# Mutating a nanobody against a halobacterial output domain

The target is a halobacterial output domain-containing protein from Halorussus.

Target sequence, possibly one domain of the protein: MRVSRTALGDDDRISTRIVTAVADAEGIPPTEVTPPLYRVVDPDALNQLFETKWAASEDGPHVSFTYCGYEVTVKGAGDIVVRAADDSDQERVV

Starting nanobody, numbered sequentially along the chain: QVQLVESGGGLVQPGGSLRLSCAASGFTFSDYFMYWVRQAPGKGPEWLSHMNPSGGTAKYTDSVKGRFTISRDNAKNTLYLQMNSLKPDDTAVYYCVAHNITYPDEEYWGQGTQVTVSS

Modelled complex:
Amino acid sequence: MRVSRTALGDDDRISTRIVTAVADAEGIPPTEVTPPLYRVVDPDALNQLFETKWAASEDGPHVSFTYCGYEVTVKGAGDIVVRAADDSDQERVV
Amino acid sequence: QVQLVESGGGLVQPGGSLRLSCAASGFTFSDYFMYWVRQAPGKGPEWLSHMNPSGGTAKYTDSVKGRFTISRDNAKNTLYLQMNSLKPDDTAVYYCVAHNITYPDEEYWGQGTQVTVSS
Repeated sequence: MRVSRTALGDDDRISTRIVTAVADAEGIPPTEVTPPLYRVVDPDALNQLFETKWAASEDGPHVSFTYCGYEVTVKGAGDIVVRAADDSDQERVV
Repeated sequence: QVQLVESGGGLVQPGGSLRLSCAASGFTFSDYFMYWVRQAPGKGPEWLSHMNPSGGTAKYTDSVKGRFTISRDNAKNTLYLQMNSLKPDDTAVYYCVAHNITYPDEEYWGQGTQVTVSS
């Protein structure tokens, strides 16, 4: 199952959109999301990376990380994909 | 220095309207979620409404939905609350609150503005 947020009516910076997407997936207010994003990735670095002109190109950046039990993927056009992490599959591989 | 300054409160009769303003300075207003919170005498704070940093999404508590409208003007660093169909139960101090959800260790509060709804 995939939880995805495109750039719907939302000119917020990438860092804000990530936390908001995770909050939506959890069904909680954005202010209640823990831990803070800065504990996992540098929000300023993410924002700078995806706010460059080349970020929207076909060769733009692609970043993935785990946050709040979700796999978060950010692509150059500002597309954010949030999906539940599948811990059971990871343990079977071991 | 961060400042949030609310204005526009006052005395109004039931069924009336008020528009609150919150002037912000000292931080990048367009990076912050903005909130209206009220506190009636002898009660705890009540979250009423919030708006995302860009202004595209607004949320409301049930007791004000349909009567209150939150908006923001990022060019003027100002948050607004249009309050219609006011009731005596809306009597409270209304606070403007700013919160950065990616660096949430700090939030900023205004001094509050009094709204009194009374015949």

Every structure and outcome here is a computed prediction, with no laboratory measurement behind it.

## Round 1: Threonine in place of Pro104

Threonine in place of the binder's Pro104, in CDR3, is predicted to be tolerated. Proline lies against the target's Pro36 and Tyr38, whereas threonine only grazes Pro36. The binder's Tyr103 also stops packing on target Asp44, and its Asp105 loses a hydrogen bond to Tyr38. These contacts seem dispensable, but with nothing gained, the starting design remains the template for further mutations.

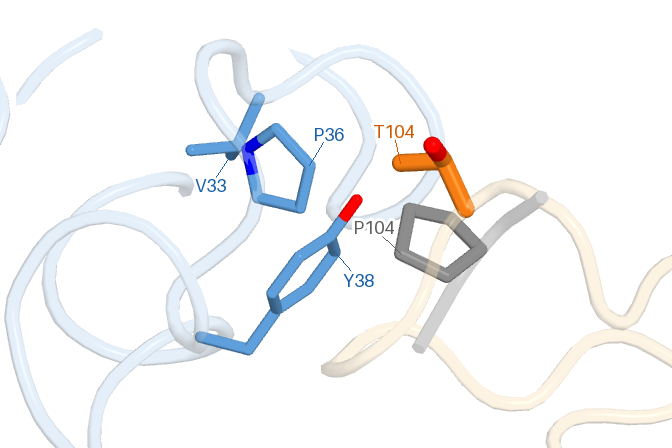
Threonine in place of Pro104 near Val33, Pro36 and Tyr38, with the old side chain gray, the new one orange and target residues blue. Throughout, dashed lines are the polar contacts of just the one model drawn; some don't hold up in repeat predictions, and the text doesn't count them.

## Round 2: Serine in place of Phe33, tyrosine in place of Ser54

With serine in place of Phe33 in CDR1 and tyrosine in place of Ser54 in CDR2, predicted affinity is lower. In the template, Phe33 rests on the target's Pro30, while Ser54 hydrogen-bonds to target Asp12 through both backbone and side chain. The variant has no reliable pose. Losing the ring or crowding the polar site could each be responsible.

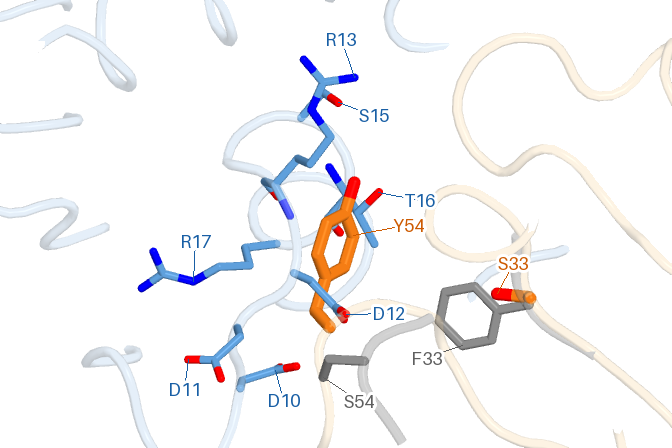
Serine in place of Phe33 and tyrosine in place of Ser54, overlaid on the earlier pose near target Asp11, Asp12 and Thr16.

## Round 3: Serine in place of Gly56, valine in place of Thr102

Serine in place of Gly56 in CDR2, together with valine in place of Thr102 in CDR3, is predicted to improve binding greatly. Valine keeps threonine's packing on the target's Ser15 and Pro43 and adds Thr16. It has a similar shape but a methyl instead of a hydroxyl, which may be easier to bury between these helices.

Position 56 stays peripheral, brushing target Asp10 instead of Gly9, and the binder's Pro104 and Asp105 let go of target Tyr38. The contacts point toward valine, though the pair cannot be separated here. Both mutations enter the template.

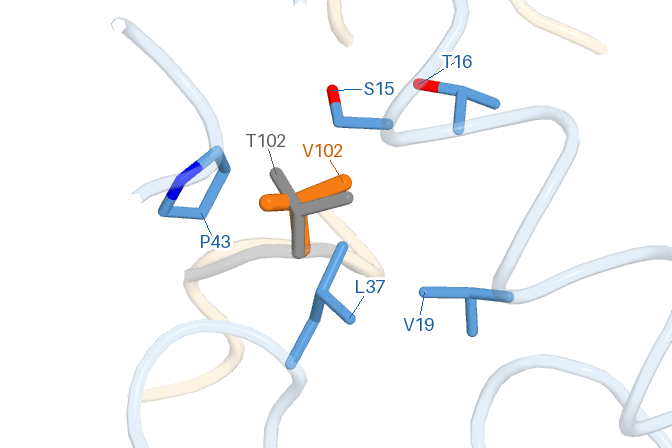
Valine in place of Thr102 among target Ser15, Thr16, Val19, Leu37 and Pro43.

## Round 4: Glutamine in place of Phe33, phenylalanine in place of Asp105

Glutamine in place of Phe33, with phenylalanine in place of Asp105 in CDR3, is predicted to be very damaging. No dependable pose emerges. Asp105 has no steady partner in the template, so a polar amide replacing the ring on target Pro30 is the more obvious suspect, though either mutation may contribute.

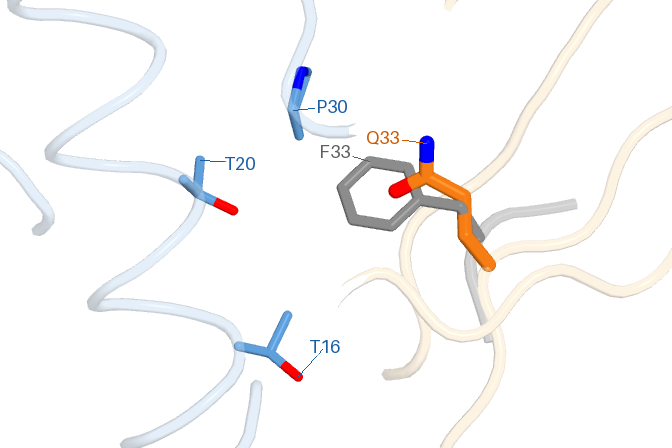
Glutamine in place of Phe33 near target Thr16, Thr20 and Pro30.

## Round 5: Asparagine in place of Pro53, methionine in place of Asp105

The complex is predicted to be strongly destabilized by asparagine in place of Pro53 and methionine in place of Asp105. Pro53 fits against the target's Asp12 and Thr16, and its ring restricts the CDR2 backbone. Asparagine may sacrifice both fit and rigidity, but the variant's position is too uncertain to confirm this or to clear methionine.

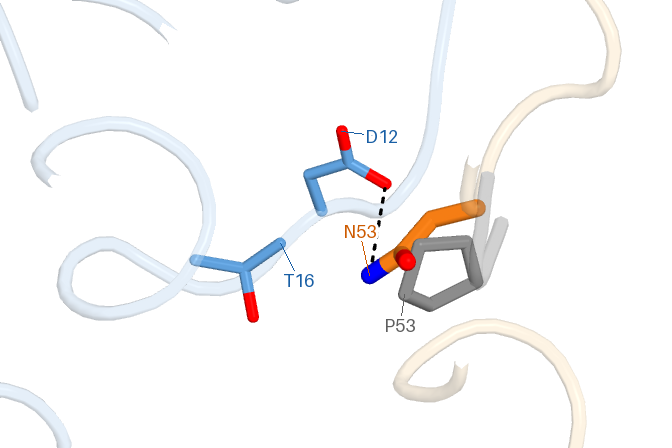
Asparagine in place of Pro53 beside target Asp12 and Thr16.

## Round 6: Lysine in place of Ser54

Lysine in place of Ser54 gives a much lower predicted affinity. It still packs on the target's Asp11 and Asp12 and keeps the backbone hydrogen bond to Asp12, but the bond from serine's hydroxyl is gone. A positive charge looks attractive beside these acids, yet no salt bridge appears. The site seems to need a short, precisely placed donor more than an opposite charge.

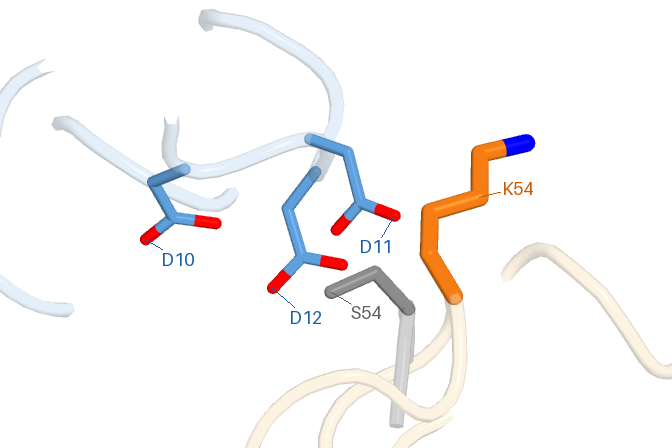
Lysine in place of Ser54 beside target Asp10, Asp11 and Asp12.

## Round 7: Asparagine in place of Tyr103, leucine in place of Pro104

A variant carrying asparagine in place of Tyr103 and leucine in place of Pro104 is predicted to bind far more weakly. Tyr103 packs on the target's Tyr38 and Pro43 and hydrogen-bonds to Asp44, while Pro104 meets target Pro36. The variant cannot be placed with confidence. Asparagine may be too short to cover tyrosine's span, and leucine could also disturb the loop.

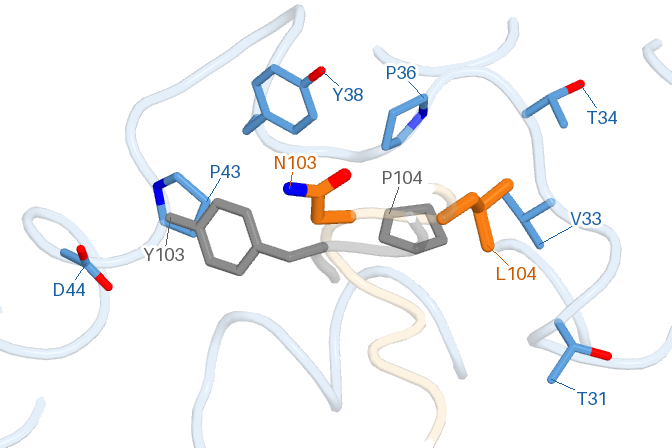
Asparagine in place of Tyr103 and leucine in place of Pro104 near target Pro36, Tyr38, Pro43 and Asp44.

## Round 8: Leucine in place of Phe33, tryptophan in place of His99

Leucine in place of Phe33, combined with tryptophan in place of His99 in CDR3, is predicted to impair binding severely. Leucine still meets target Pro30, tryptophan adds Pro30 to histidine's contact with Thr31, and the binder's Pro104 regains target Tyr38. However, the binder's Ile101 loses target Thr31, and its Pro53 loses Asp12. The bulky indole may displace well-fitted neighbors, although leucine could share the blame.

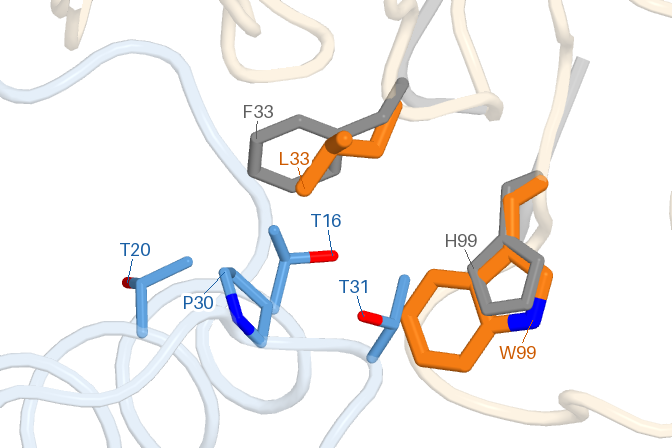
Leucine in place of Phe33 and tryptophan in place of His99 near target Pro30 and Thr31.

## Round 9: Isoleucine in place of Phe33, phenylalanine in place of Ile101

Predicted affinity falls sharply with isoleucine in place of Phe33 and phenylalanine in place of Ile101, and no convincing pose remains. In the template, Ile101 of CDR3 nestles among the target's Thr16, Val19, Pro30 and Thr31, with Phe33 also on Pro30. The swap preserves overall composition, which suggests that shape matters here as well as hydrophobicity.

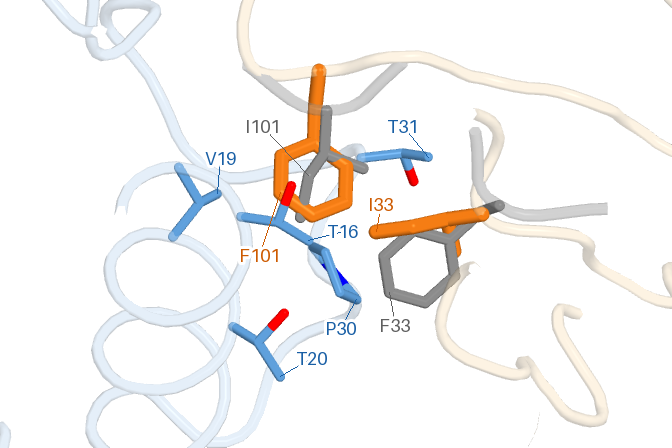
Isoleucine in place of Phe33 and phenylalanine in place of Ile101 near target Thr16, Val19, Pro30 and Thr31.

## Round 10: Threonine in place of Val102, histidine in place of Tyr103

Threonine in place of Val102 and histidine in place of Tyr103 are together predicted to destabilize the complex greatly, leaving its geometry unresolved. Threonine returns a hydroxyl to the site by target Ser15, Thr16 and Pro43, and histidine may fall short of target Asp44. Earlier designs hold a pose with threonine, so histidine probably contributes to the loss.

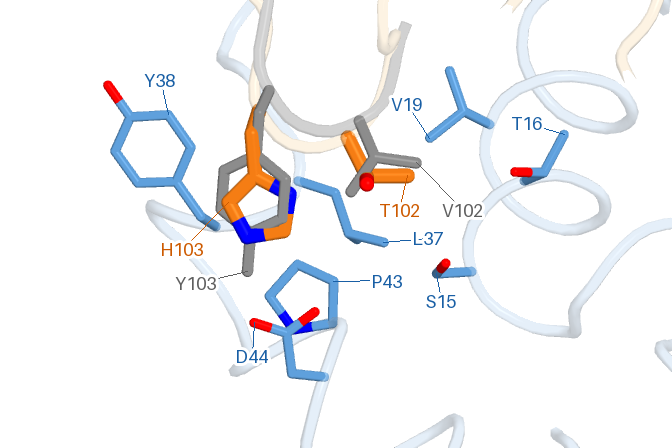
Threonine in place of Val102 and histidine in place of Tyr103 near target Ser15, Thr16, Pro43 and Asp44.

## Round 11: Asparagine in place of Phe33

Asparagine in place of Phe33 is predicted to impair binding. The packing on target Pro30 disappears and asparagine finds no lasting partner, while new packing of the binder's Asn52 on target Asp12 does not compensate. This single mutation shows that the position matters, probably because a flat aromatic face suits a proline ring.

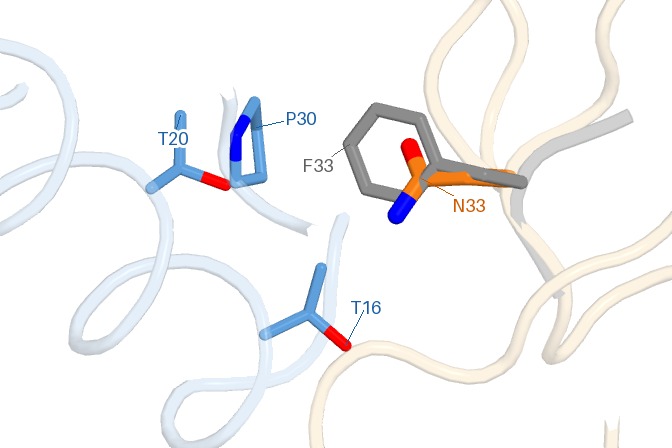
Asparagine in place of Phe33 near target Thr16, Thr20 and Pro30.

## Round 12: Proline in place of Asp31, methionine in place of Tyr103

Much weaker binding is predicted for proline in place of Asp31 in CDR1 plus methionine in place of Tyr103. Proline cannot make aspartate's salt bridge with target Arg13, nor can methionine donate tyrosine's hydrogen bond to target Asp44. Proline might also strain its loop. Without a trustworthy pose, these explanations cannot be told apart.

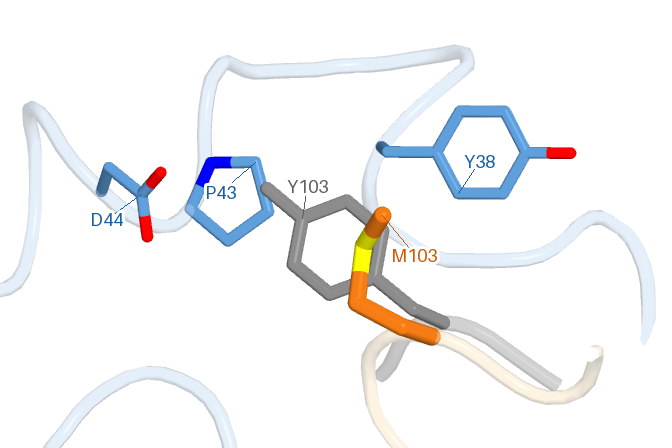
Methionine in place of Tyr103 near target Tyr38, Pro43 and Asp44.

## Round 13: Leucine in place of Tyr35, threonine in place of Pro104

Leucine in place of Tyr35 in CDR1, alongside threonine in place of Pro104, is predicted to be advantageous. Leucine packs against target Thr31, which tyrosine only skims, while threonine loosens the contact with target Pro36. The binder's Phe33 now reaches Thr31 too, its Asn52 packs on Asp12, and its Val102 gains a backbone-to-backbone hydrogen bond with target Leu37. The salt bridge from binder Asp31 to target Arg13 is lost.

Threonine alone makes little difference in round 1, so the smaller leucine may be letting the surfaces settle together, although the template has changed since that test. Both mutations are carried forward.

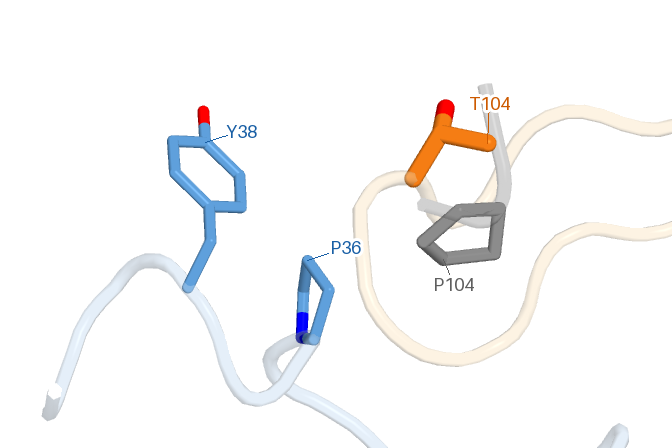
Threonine in place of Pro104 near target Pro36 and Tyr38.

## Round 14: Tyrosine in place of Asn52

With tyrosine in place of Asn52 in CDR2, the nanobody is predicted to bind much more weakly. The ring packs on the target's Asp12 and Thr20 but forfeits asparagine's hydrogen bond to Asp12. The binder's Ser56 takes up a bond to Asp12, and its Phe33 and Tyr103 gain packing on target Thr20 and Asp44, respectively. Meanwhile, binder Val102 loses target Thr16, and Tyr103 loses target Tyr38. The added bulk seems to shift the whole interface into a poorer fit.

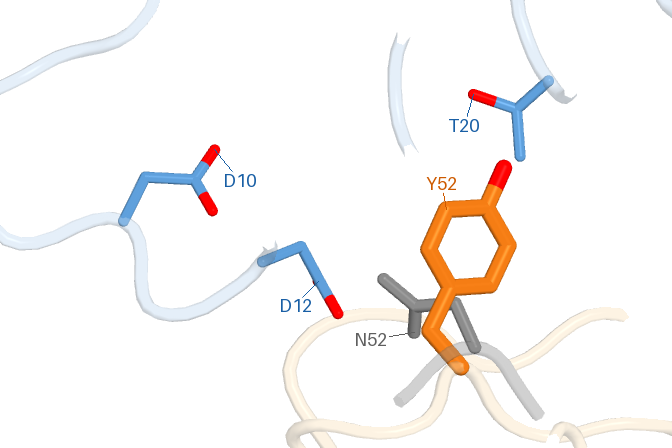
Tyrosine in place of Asn52 near target Asp10, Asp12 and Thr20.

## Round 15: Methionine in place of Val102, isoleucine in place of Tyr103

Methionine in place of Val102 and isoleucine in place of Tyr103 are predicted to be highly damaging as a pair, and yield no clear binding mode. Val102 sits closely enough for its backbone to hydrogen-bond with that of target Leu37 and Tyr38. A longer side chain might push these apart, while isoleucine offers no donor for target Asp44.

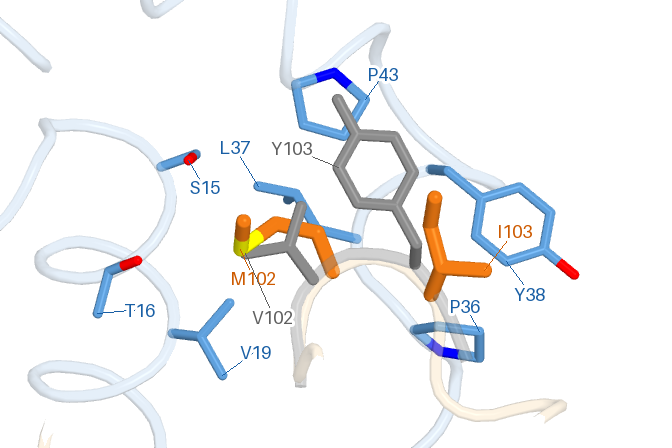
Methionine in place of Val102 and isoleucine in place of Tyr103 near target Ser15, Leu37, Tyr38 and Pro43.

## Round 16: Alanine in place of Ser56, arginine in place of Tyr103

Predicted affinity is essentially unchanged with alanine in place of Ser56 and arginine in place of Tyr103. Alanine gives up only a glancing contact with target Asp10. Arginine loses tyrosine's packing on target Tyr38 and Pro43 but forms a salt bridge with Asp44. Unlike the other replacements for Tyr103, it is both long and a hydrogen-bond donor, which may explain the tolerance. The template stays as it is.

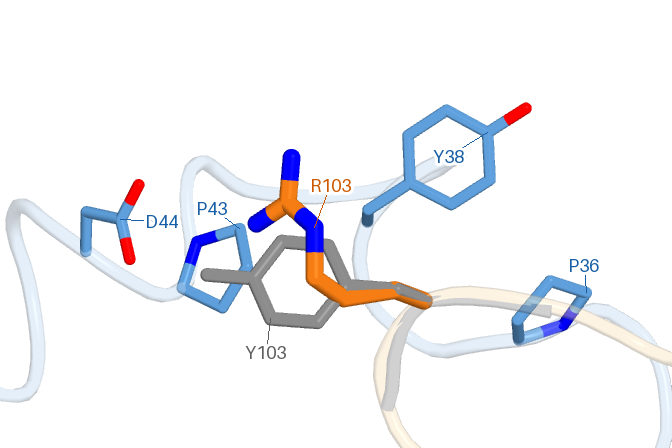
Arginine in place of Tyr103 near target Pro36, Tyr38, Pro43 and Asp44.

## Round 17: Arginine in place of Asn52, isoleucine in place of Pro53

Arginine in place of Asn52, paired with isoleucine in place of Pro53, is predicted to weaken binding drastically. Both template residues lie against target Asp12, with Asn52 supplying a hydrogen bond and Pro53 also touching Thr16. The variant settles into no credible arrangement. As in rounds 6 and 14, larger side chains seem poorly suited to this turn.

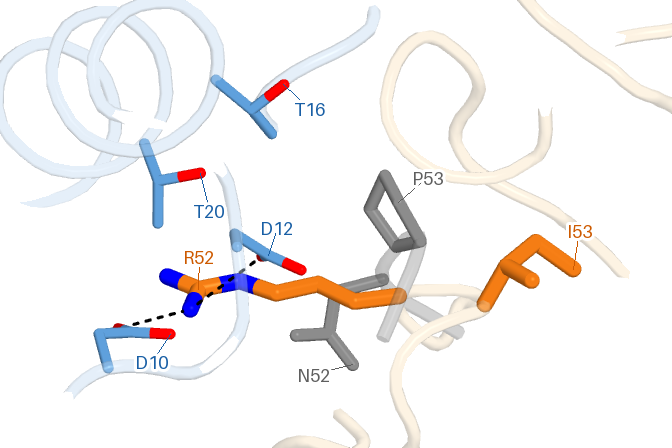
Arginine in place of Asn52 and isoleucine in place of Pro53 near target Asp10, Asp12, Thr16 and Thr20.

## Round 18: Glycine in place of Ser56, aspartate in place of Glu107

Glycine in place of Ser56, with aspartate in place of Glu107 in CDR3, is predicted to destabilize the complex. Only a faint touch on target Asp10 is lost, and neither acid at 107 steadily meets the target, so contacts explain little. Glycine might loosen CDR2, which would leave serine some of the credit for round 3.

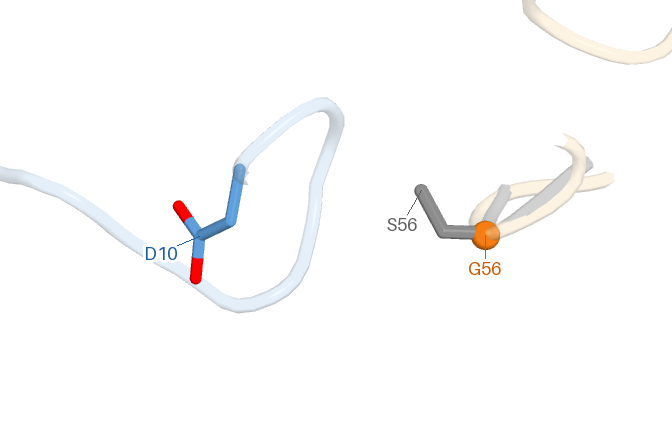
Glycine in place of Ser56 near target Asp10.

## Round 19: Glutamine in place of Glu107

Glutamine in place of Glu107 raises the predicted affinity. Glutamate has no steady contact, and glutamine only brushes target Thr31, hardly enough to account for the gain. Removing a negative charge may ease repulsion from this acidic target. The mutation is kept.

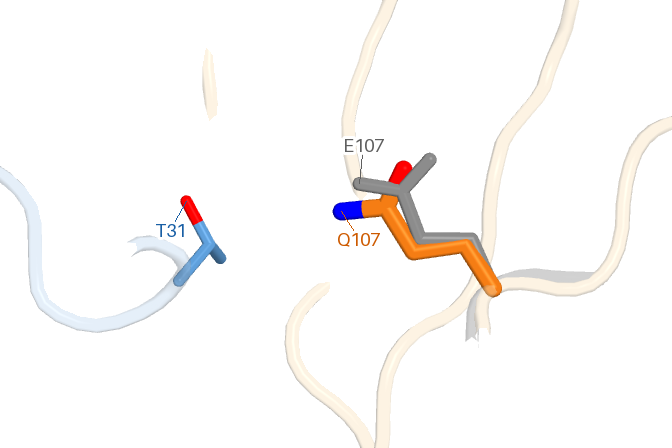
Glutamine in place of Glu107 near target Thr31.

## The resulting nanobody

The best design overall comes from round 19 and carries Leu35, Ser56, Val102, Thr104 and Gln107. It is predicted to bind far more tightly than the starting nanobody, and its interface is modelled with confidence.

Final sequence: QVQLVESGGGLVQPGGSLRLSCAASGFTFSDYFMLWVRQAPGKGPEWLSHMNPSGSTAKYTDSVKGRFTISRDNAKNTLYLQMNSLKPDDTAVYYCVAHNIVYTDEQYWGQGTQVTVSS

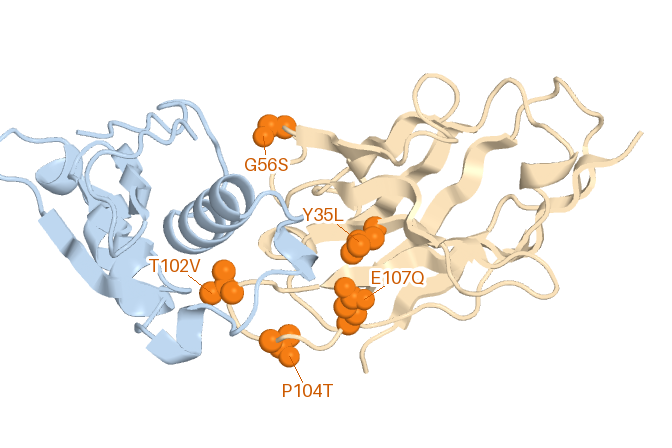
The final complex, with the target pale blue, the binder pale orange and side chains that differ from the start as orange spheres.

## What this target wants from a binder

The predictions favor closely fitted nonpolar side chains around the target's Pro30 and Thr31. The binder's Phe33 and Ile101 cover both, Ile101 also reaches target Val19, and Leu35 and His99 rest on Thr31. Every variant lacking Phe33 is predicted to bind more weakly, though only asparagine is tested alone.

In CDR3, they favor compact valine at 102, against target Ser15, Thr16 and Pro43, with its backbone bonded to Leu37 and Tyr38. Binder position 103 appears to need a long donor for target Asp44, either tyrosine or arginine. Position 104 accepts proline or threonine, and neutral glutamine is preferred to glutamate at 107. The binder's Asp105 ends up hydrogen-bonded to target Thr34, but its contacts come and go.

At target Asp12, the predictions favor small hydrogen-bonding residues, the binder's Asn52 and Ser54, on either side of Pro53. They argue against enlarging this turn, even with a complementary charge, against stripping the ring from position 33, and, less certainly, against extra bulk at 99, 101 or 102.